The target is a PqqD family peptide modification chaperone from Salinibacter, possibly a single domain of it.

Target sequence: MDQIPKDTPLIAASSAISTDLEGEAVILDTDASEYYGLNEVGTRIWTLLEEPRTFEELVSALLEEYDVDRDQCEEDVSKLLRQMMEKDLLNVRPNAPKSDK

Starting nanobody, numbered sequentially along the chain: QVQLVESGGGSVQPGESLRLSCQASGRTSGIVQMAWYRQAPGKQRELVARIASDGTTDYGDSAWGRFTISRDNTRNTVYLQMTSLNVEDTAVYYCNGITVNFGPLEESEDYWGRGTQVTVSS

The two are predicted to dock like this:
């Protein structure tokens, strides 16, 4: 099982484009010519990943927007991010977080 | 979960036009692409035209300049307008739909209609 790089920001791959279908997203991976579907929460995560985000930033945003348990949220986000990385839908940004921002 | 029903096939003479329809029913909100394929006797199934949910179209070599795919979202129907038909266009025309399910991350699935016969004979 591959580990998520929790300290490094992730961003949606430039080869993946998406459209909203009534609050749910469809992703087209233009390199692989594959379509993927995302539910409402998955769509929100994908939208947040239009900008570089760390694992904790994603979890924190979801906990503020949804009435969900933190442990379950962390598990669901971690699982989804692994799936997205396995399908080459995410890039890892090479900049390490700087603590003096 | 999706049914695709083709209609509009029939027999015509060379040079005539024909319009095929494909009506989708069931869970149509998950359809991300509709397409027409055809299979002539003794040949493999080939792409004729496709239309994605964003309206982007693409045409196979056999359709170049003669066929037009279009969509009516209010009726969940995709059309294939065929003009300047010739005997080599004789085939069974199949409607294809690509659907996605909406879960954490779901891969797409293909659905096929039963086909409609188009016969062009002099």

All structures and changes in binding described here are computational predictions, not experimental observations.

## Design 1

Changing the binder's Val100 to Asp and Glu106 to Leu, both in CDR3, gives a predicted loss. Val100 originally rests against the target's Tyr35, Tyr36 and Gly37, while Glu106 forms a backbone hydrogen bond with target Gly37. The variant cannot be placed reliably. Burying a charge against aromatic rings is a plausible cost, though the two substitutions are not separated.

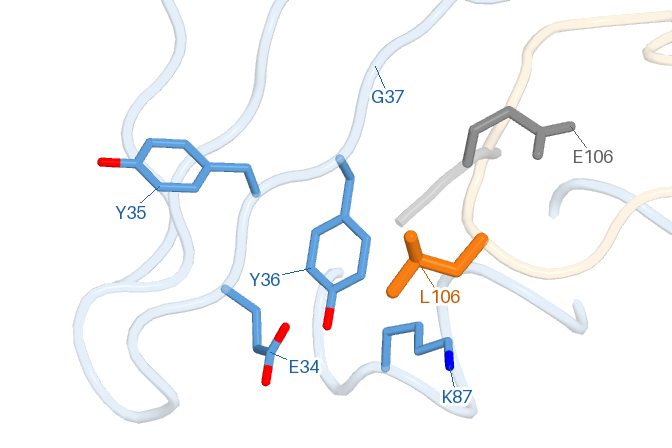
Glu106 to Leu, with the old side chain gray, the new one orange, and target residues including Tyr36, Gly37 and Lys87 blue. In every panel, a dashed line is a polar contact in that particular model; the text goes by what most predictions agree on, which may be fewer bonds.

## Design 2

With Ser53 to Asn in CDR2 and Asn101 to Asp in CDR3, the nanobody is less likely to bind, by the model. In the starting design, Ser53 has no stable partner and Asn101 only grazes the target's Gly37. Such sparse contacts do not explain why the variant's binding mode becomes uncertain.

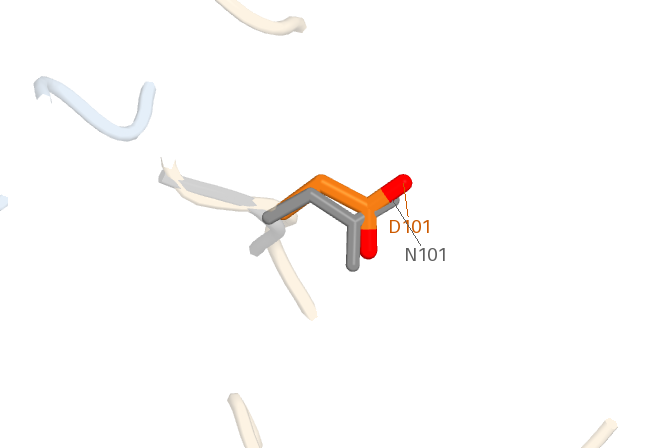
Asn101 to Asp, with no target residue near enough to be drawn.

## Design 3

The combination of Ser29 to Gln in CDR1 and Gly103 to Gln in CDR3 is computed to be unfavorable. Ser29 makes no lasting contact, but Gly103 bonds backbone to backbone with the target's Asn39. No dependable complex emerges. Glycine permits backbone angles that other residues resist, and the loop may need that freedom here.

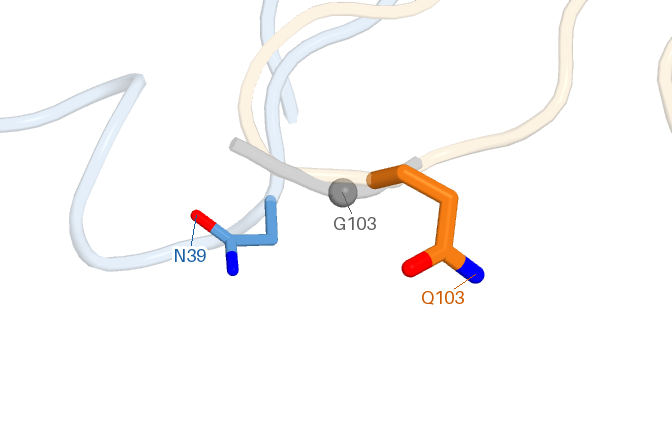
Gly103 to Gln, beside target Asn39.

## Design 4

When CDR3 receives Leu105 to Ile, Glu107 to Tyr and Ser108 to Pro, the modelled interface deteriorates. Leu105 normally nestles among the target's Tyr36, Leu38, Gln83, Met84 and Leu89. Glu107 forms a salt bridge with target Lys87, and Ser108 a backbone hydrogen bond with target Tyr35.

The variant has no well-defined position, and any of the substitutions could be responsible. Isoleucine branches closer to the backbone than leucine, tyrosine lacks the negative charge, and proline has no amide hydrogen to donate.

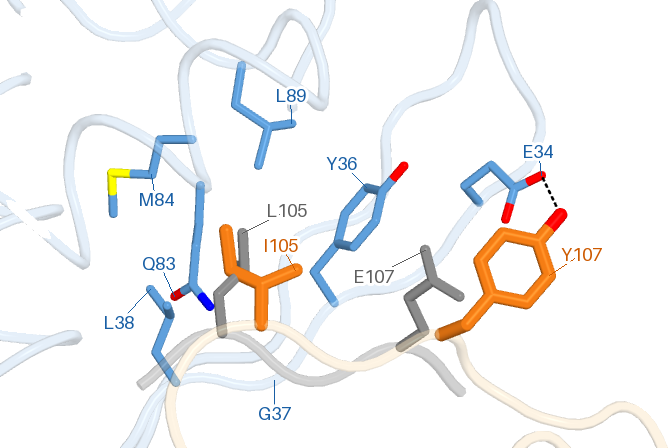
Leu105 to Ile and Glu107 to Tyr, with target residues including Tyr36, Leu38, Met84 and Leu89.

## Design 5

Ser29 to Arg and Val32 to Ile, both in CDR1, leave predicted binding about the same. Arg29 gains a salt bridge with the target's Glu24, while Ile32 lies against target Val26 and Tyr35 just as valine does. An exposed ion pair competes with water, which may explain the lack of benefit. The starting design remains the running best.

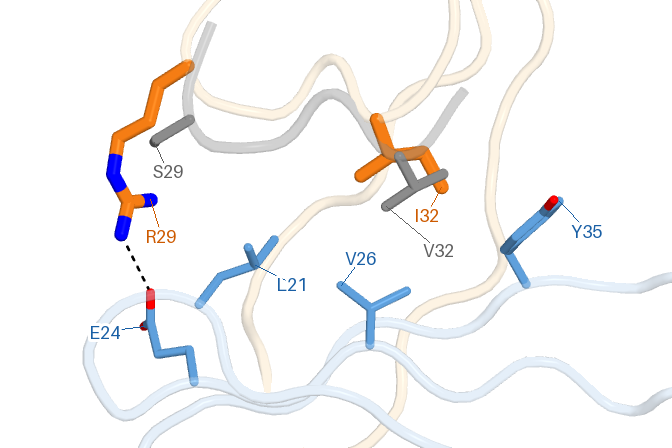
Val32 to Ile and Ser29 to Arg, with target Leu21, Glu24, Val26 and Tyr35.

## Design 6

Substituting Phe102 to Tyr and Leu105 to Glu in CDR3 produces a predicted loss. The original phenylalanine covers the target's Glu24, Val26, Gly37 and Leu38, and the leucine fills the largely nonpolar pocket around target Met84. The new complex is unresolved. Both substitutions add polarity, and stripping water from a glutamate in that pocket is probably especially costly.

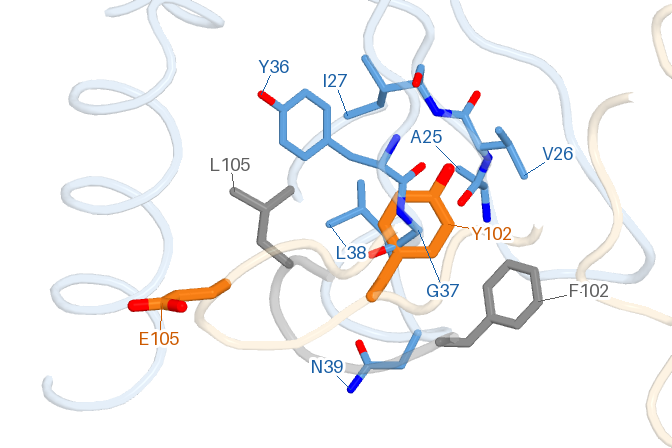
Phe102 to Tyr and Leu105 to Glu, overlaid on the earlier design's pose, with target residues including Val26, Tyr36 and Leu38.

## Design 7

Gly30 to Arg in CDR1, together with Ser53 to Asn in CDR2, makes the nanobody more likely to bind, by the model. Neither position previously holds a steady contact. Now Arg30 forms a salt bridge with Glu22 in a target loop, and Asn53 brushes target Leu21. In CDR3, Val100 shifts from the target's Tyr36 and Gly37 toward Val26, and Phe102 reaches target Leu21.

The charge pairing is an attractive explanation, although it is not tested alone. This design becomes the running best.

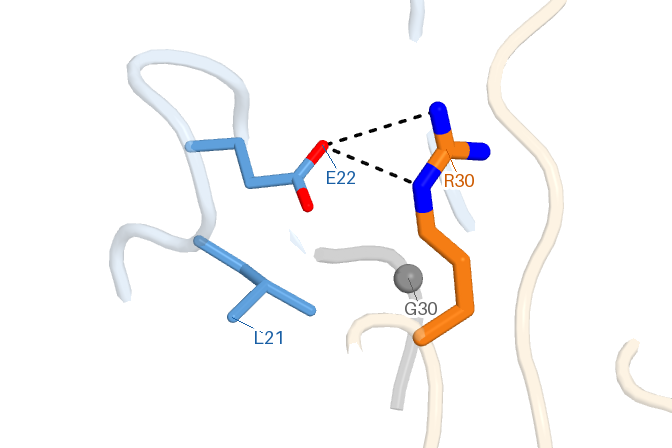
Gly30 to Arg, with target Leu21 and Glu22.

## Design 8

Asn53 to Ile and Gly103 to Arg bring a large predicted loss against the new running best. The model can no longer settle on a complex. Asn53 has only a light contact with the target's Leu21 to lose, whereas Gly103 supplies the backbone bond to target Asn39. As in design 3, suspicion falls on replacing the glycine.

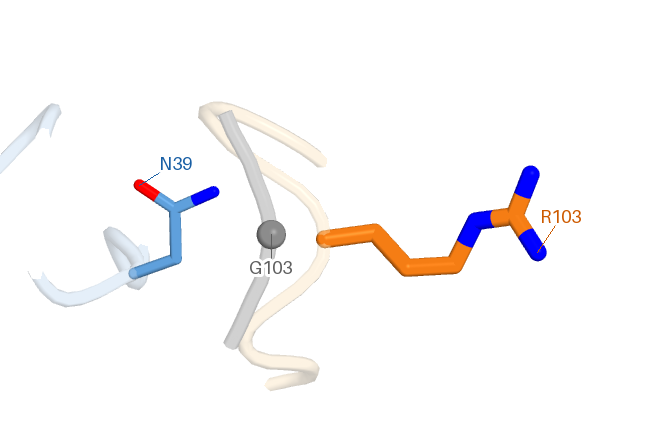
Gly103 to Arg, beside target Asn39.

## Design 9

On its own, Pro104 to Gly in CDR3 is computed to be strongly unfavorable. The proline only skims the target, around Gly37 to Asn39, Gly42, and the helical residues Leu80 and Gln83, yet without it the binding mode is uncertain. Its ring may hold this version of the loop in shape, with Gly103 and Leu105 facing their partners.

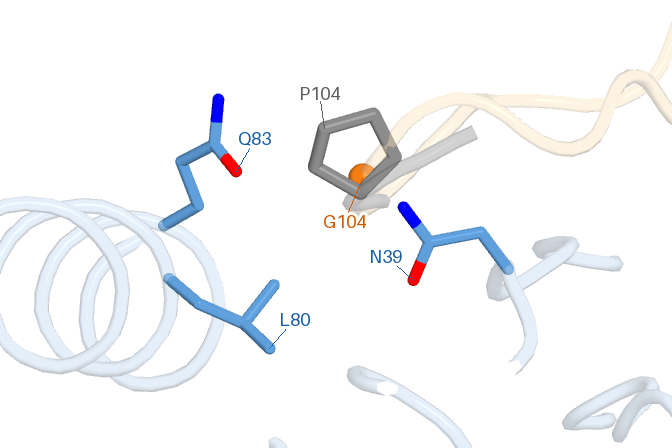
Pro104 to Gly, with target Asn39, Leu80 and Gln83.

## Design 10

With Pro104 to Phe, Leu105 to Gly and Ser108 to Gly, the modelled interface deteriorates sharply. A bulky ring replaces the lightly contacting proline, the leucine side chain that fills the target's pocket disappears, and so does the serine side chain beside target Tyr35. No reliable placement is found. Emptying the pocket is a likely cause, but the loop's shape may also suffer.

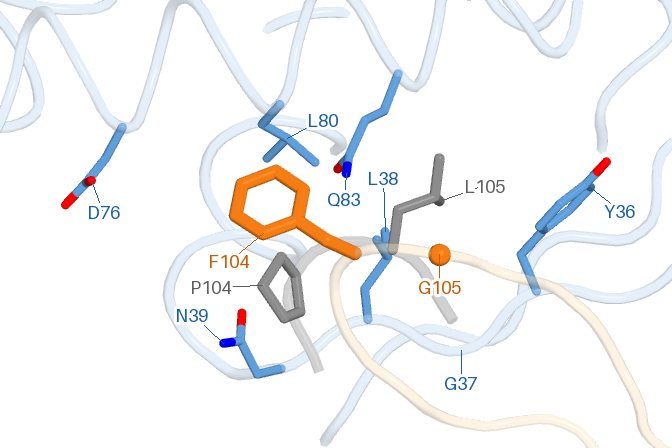
Pro104 to Phe and Leu105 to Gly, overlaid on the earlier design's pose, with target residues including Tyr36, Leu38, Leu80 and Gln83.

## Design 11

Ala52 to Ile in CDR2, combined with Phe102 to Pro and Pro104 to Gly in CDR3, yields a predicted gain. Ile52 keeps alanine's light contact with the target's Tyr35 and extends toward Leu28. Pro102 retains only target Glu24 from phenylalanine's broad footprint, and Gly104 stays loosely against the target. Leu105 gains a backbone hydrogen bond with target Gly37, Arg30 settles against target Leu21, and Val100 regains target Tyr36, although Glu107 loses its close packing with target Lys87.

Pro104 to Gly is costly alone in design 9, so its effect evidently depends on context. Proline at 102 may restore the rigidity given up at 104, or Ile52 may compensate. All three substitutions enter the running best.

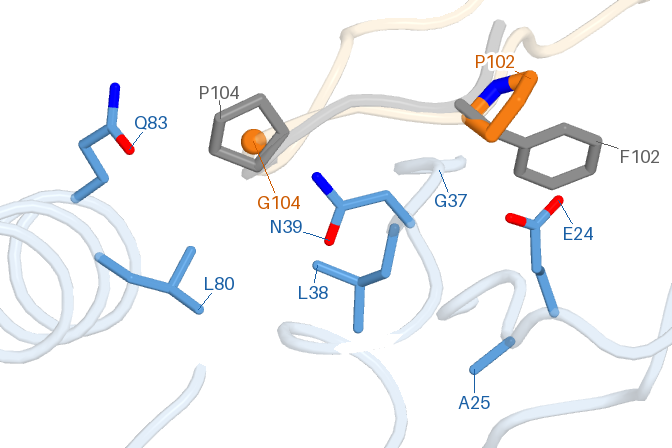
Phe102 to Pro and Pro104 to Gly, with target residues including Glu24, Gly37, Asn39 and Gln83.

## Design 12

After Arg50 to Leu in CDR2 and Ser108 to Gly in CDR3, the modelled interface improves. Arg50 only grazes the target's Ser33, whereas Leu50 sits against target Thr30. Gly108 preserves the backbone bond with target Tyr35, although it and Val32 both lose their packing against that residue.

Leucine may suit this edge of the interface better than a long, charged side chain, and the serine side chain appears dispensable. Both substitutions are carried forward, with the credit undivided.

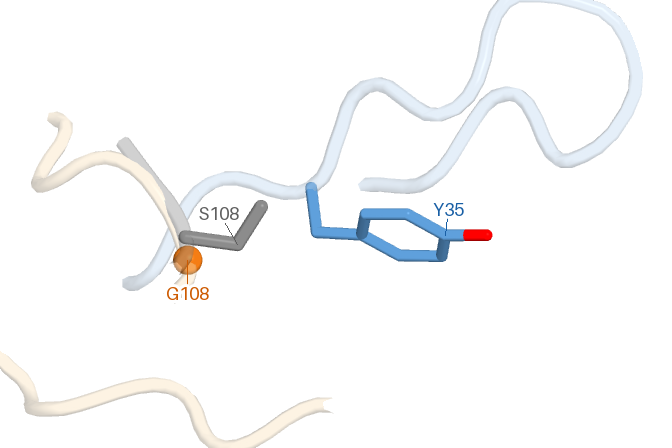
Ser108 to Gly, beside target Tyr35.

## Design 13

Asp54 to Ser in CDR2 is computed to be about neutral. Either residue makes only marginal contact with the target's Thr19, suggesting that the charge matters little here. The running best keeps Asp54.

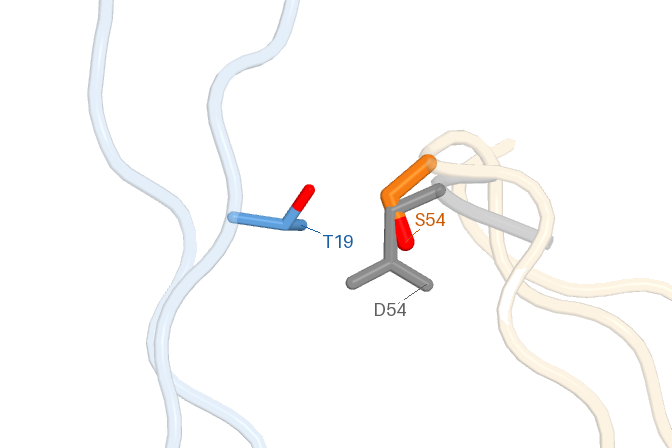
Asp54 to Ser, beside target Thr19.

## Design 14

A nanobody carrying Arg30 to Ala and Gly103 to Gln is much less likely to bind, by the model. Alanine can reproduce neither arginine's salt bridge with the target's Glu22 nor its contact with Leu21. However, the glycine that bonds to target Asn39 is also replaced, so the failure to find a convincing complex cannot be assigned to Arg30 alone.

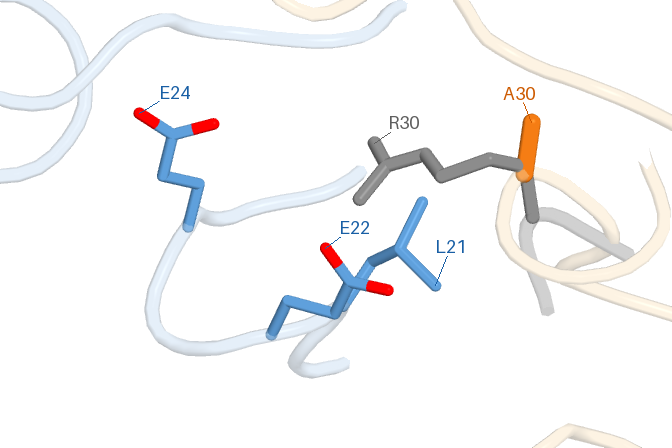
Arg30 to Ala, with target Leu21, Glu22 and Glu24.

## Design 15

Asn101 to Gln in CDR3 is computed to be favorable. The side chain keeps its amide and grows by one methylene. Both versions merely brush the target's Gly37, and Pro102 loses its packing against target Glu24, so the contacts do not explain the result. Gln101 joins the running best.

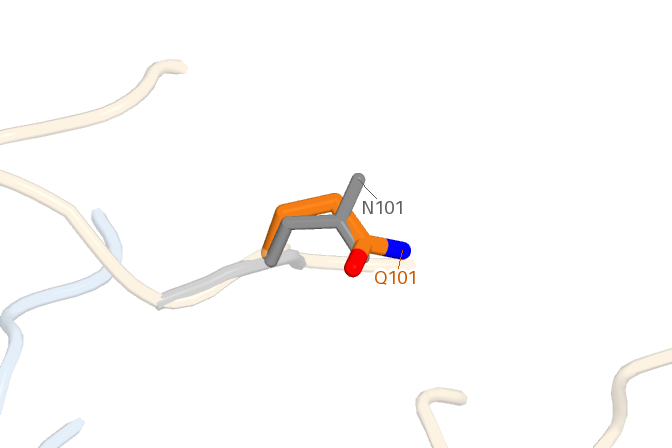
Asn101 to Gln, with no target residue within drawing range.

## Design 16

The single substitution Ile52 to Gly causes a large predicted loss. In the running best, Ile52 now fits against Thr19 and Leu28 on the target's strands, and neighboring Asn53 hydrogen-bonds to target Thr19 and the backbone of Asp20. Glycine makes no lasting contact, and these Asn53 interactions vanish too. Added contact between Leu105 and target Leu38 does not compensate. Isoleucine therefore seems both to bury nonpolar surface and to position its neighbor.

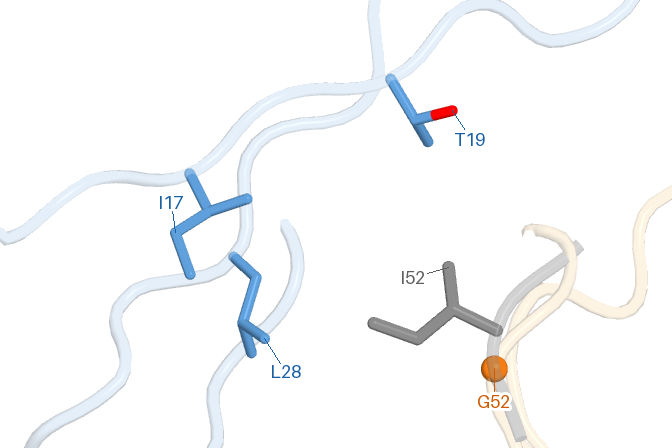
Ile52 to Gly, with target Ile17, Thr19 and Leu28.

## Design 17

With Ser29 to Asp and Gln101 to Asn, the modelled interface deteriorates. Ser29 lies lightly against the target's Leu21 and Glu22, and aspartate puts a negative charge close to that glutamate. Asn101 still grazes target Gly37, while Leu50 and Pro102 regain packing against target Thr30 and Glu24, respectively. Repulsion probably contributes, but the design also undoes the favorable substitution of design 15.

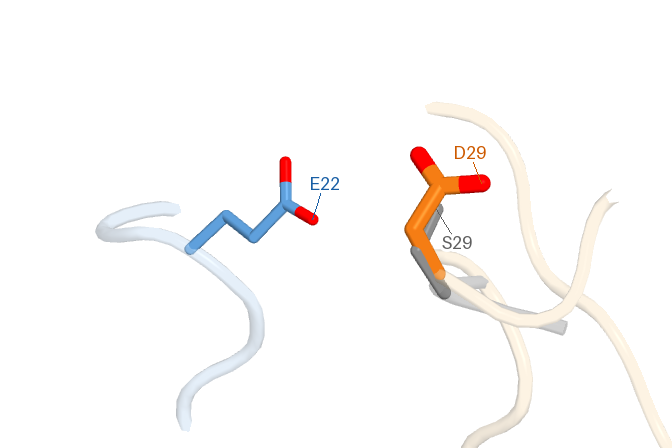
Ser29 to Asp, beside target Glu22.

## Design 18

Together, Pro102 to Leu, Gly103 to Ala and Glu106 to Arg are computed to be strongly unfavorable. Pro102 touches the target only lightly, while Gly103 and Glu106 make backbone bonds with target Asn39 and Gly37. The variant's placement is uncertain. Those bonds need no particular side chain in principle, but they do need a particular loop shape, which replacing the proline and glycine may disturb. The charge reversal could also contribute.

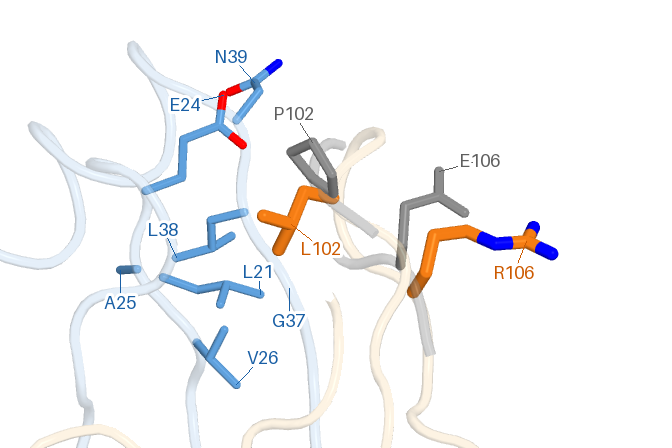
Pro102 to Leu and Glu106 to Arg, with target residues including Glu24, Val26, Gly37 and Asn39.

## Design 19

Gln101 to Lys and Gly103 to Ala result in a large predicted loss. Lys101 skims the target's Gly37 and Leu38, and Ala103 keeps the backbone bond with target Asn39. Elsewhere, Leu105 loses its backbone bond with target Gly37, Val100 slides from target Tyr36 to Tyr35 and Gly37, and Asn53 loses packing against target Thr19, although Leu50 regains target Thr30. Even a methyl group at 103 may distort the loop, but the lysine could share the blame.

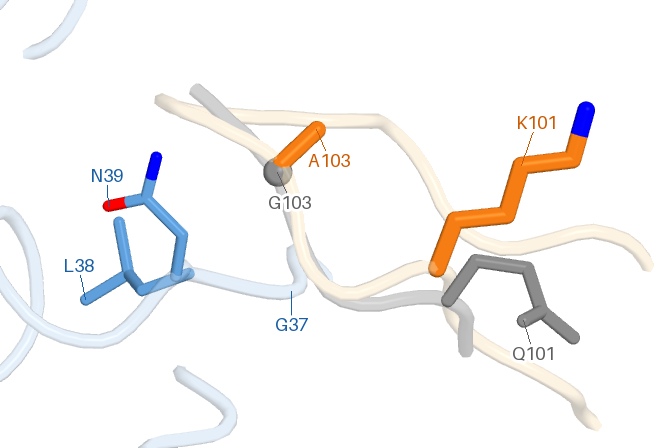
Gly103 to Ala and Gln101 to Lys, with target Gly37, Leu38 and Asn39.

## What the target asks of a binder

The best design overall is design 15, which has a confidently modelled interface and is much more likely to bind than the starting nanobody, by the model. It carries Gly30 to Arg, Arg50 to Leu, Ala52 to Ile, Ser53 to Asn, Asn101 to Gln, Phe102 to Pro, Pro104 to Gly and Ser108 to Gly.

Final sequence: QVQLVESGGGSVQPGESLRLSCQASGRTSRIVQMAWYRQAPGKQRELVALIINDGTTDYGDSAWGRFTISRDNTRNTVYLQMTSLNVEDTAVYYCNGITVQPGGLEEGEDYWGRGTQVTVSS

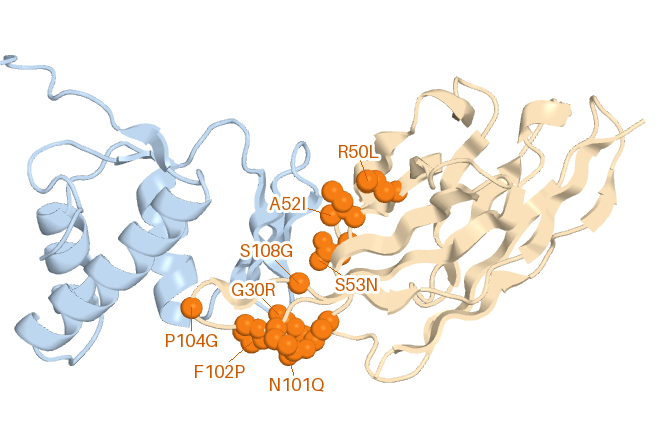
The final complex, with the target pale blue, the binder pale orange, and side chains that differ from the start as orange spheres.

The predictions favor a CDR3 whose backbone pairs with the target's Tyr35, Gly37 and Asn39 through binder positions 103, 105, 106 and 108. Glycine is preferred at 103, since every design replacing it fares worse, though it is never changed alone. Pro102 with Gly104 is a workable arrangement, and glutamine is preferred to asparagine at 101.

Around this backbone, the model favors nonpolar side chains: Leu105 in the pocket by the target's Tyr36, Met84 and Leu89, Val32 and Val100 against target Val26, Ile98 against target Tyr35, and Ile52 against target Thr19 and Leu28. Polar partners complete the interface, with Gln33 bonding to target Tyr35, Asn53 to target Thr19 and Asp20, Arg30 to target Glu22, and Glu107 to target Lys87.

The predictions argue against removing the side chain at 52 or loosening CDR3 without a compensating change. More tentatively, they disfavor charges at 100 and 105 and an acidic residue near the target's Glu22.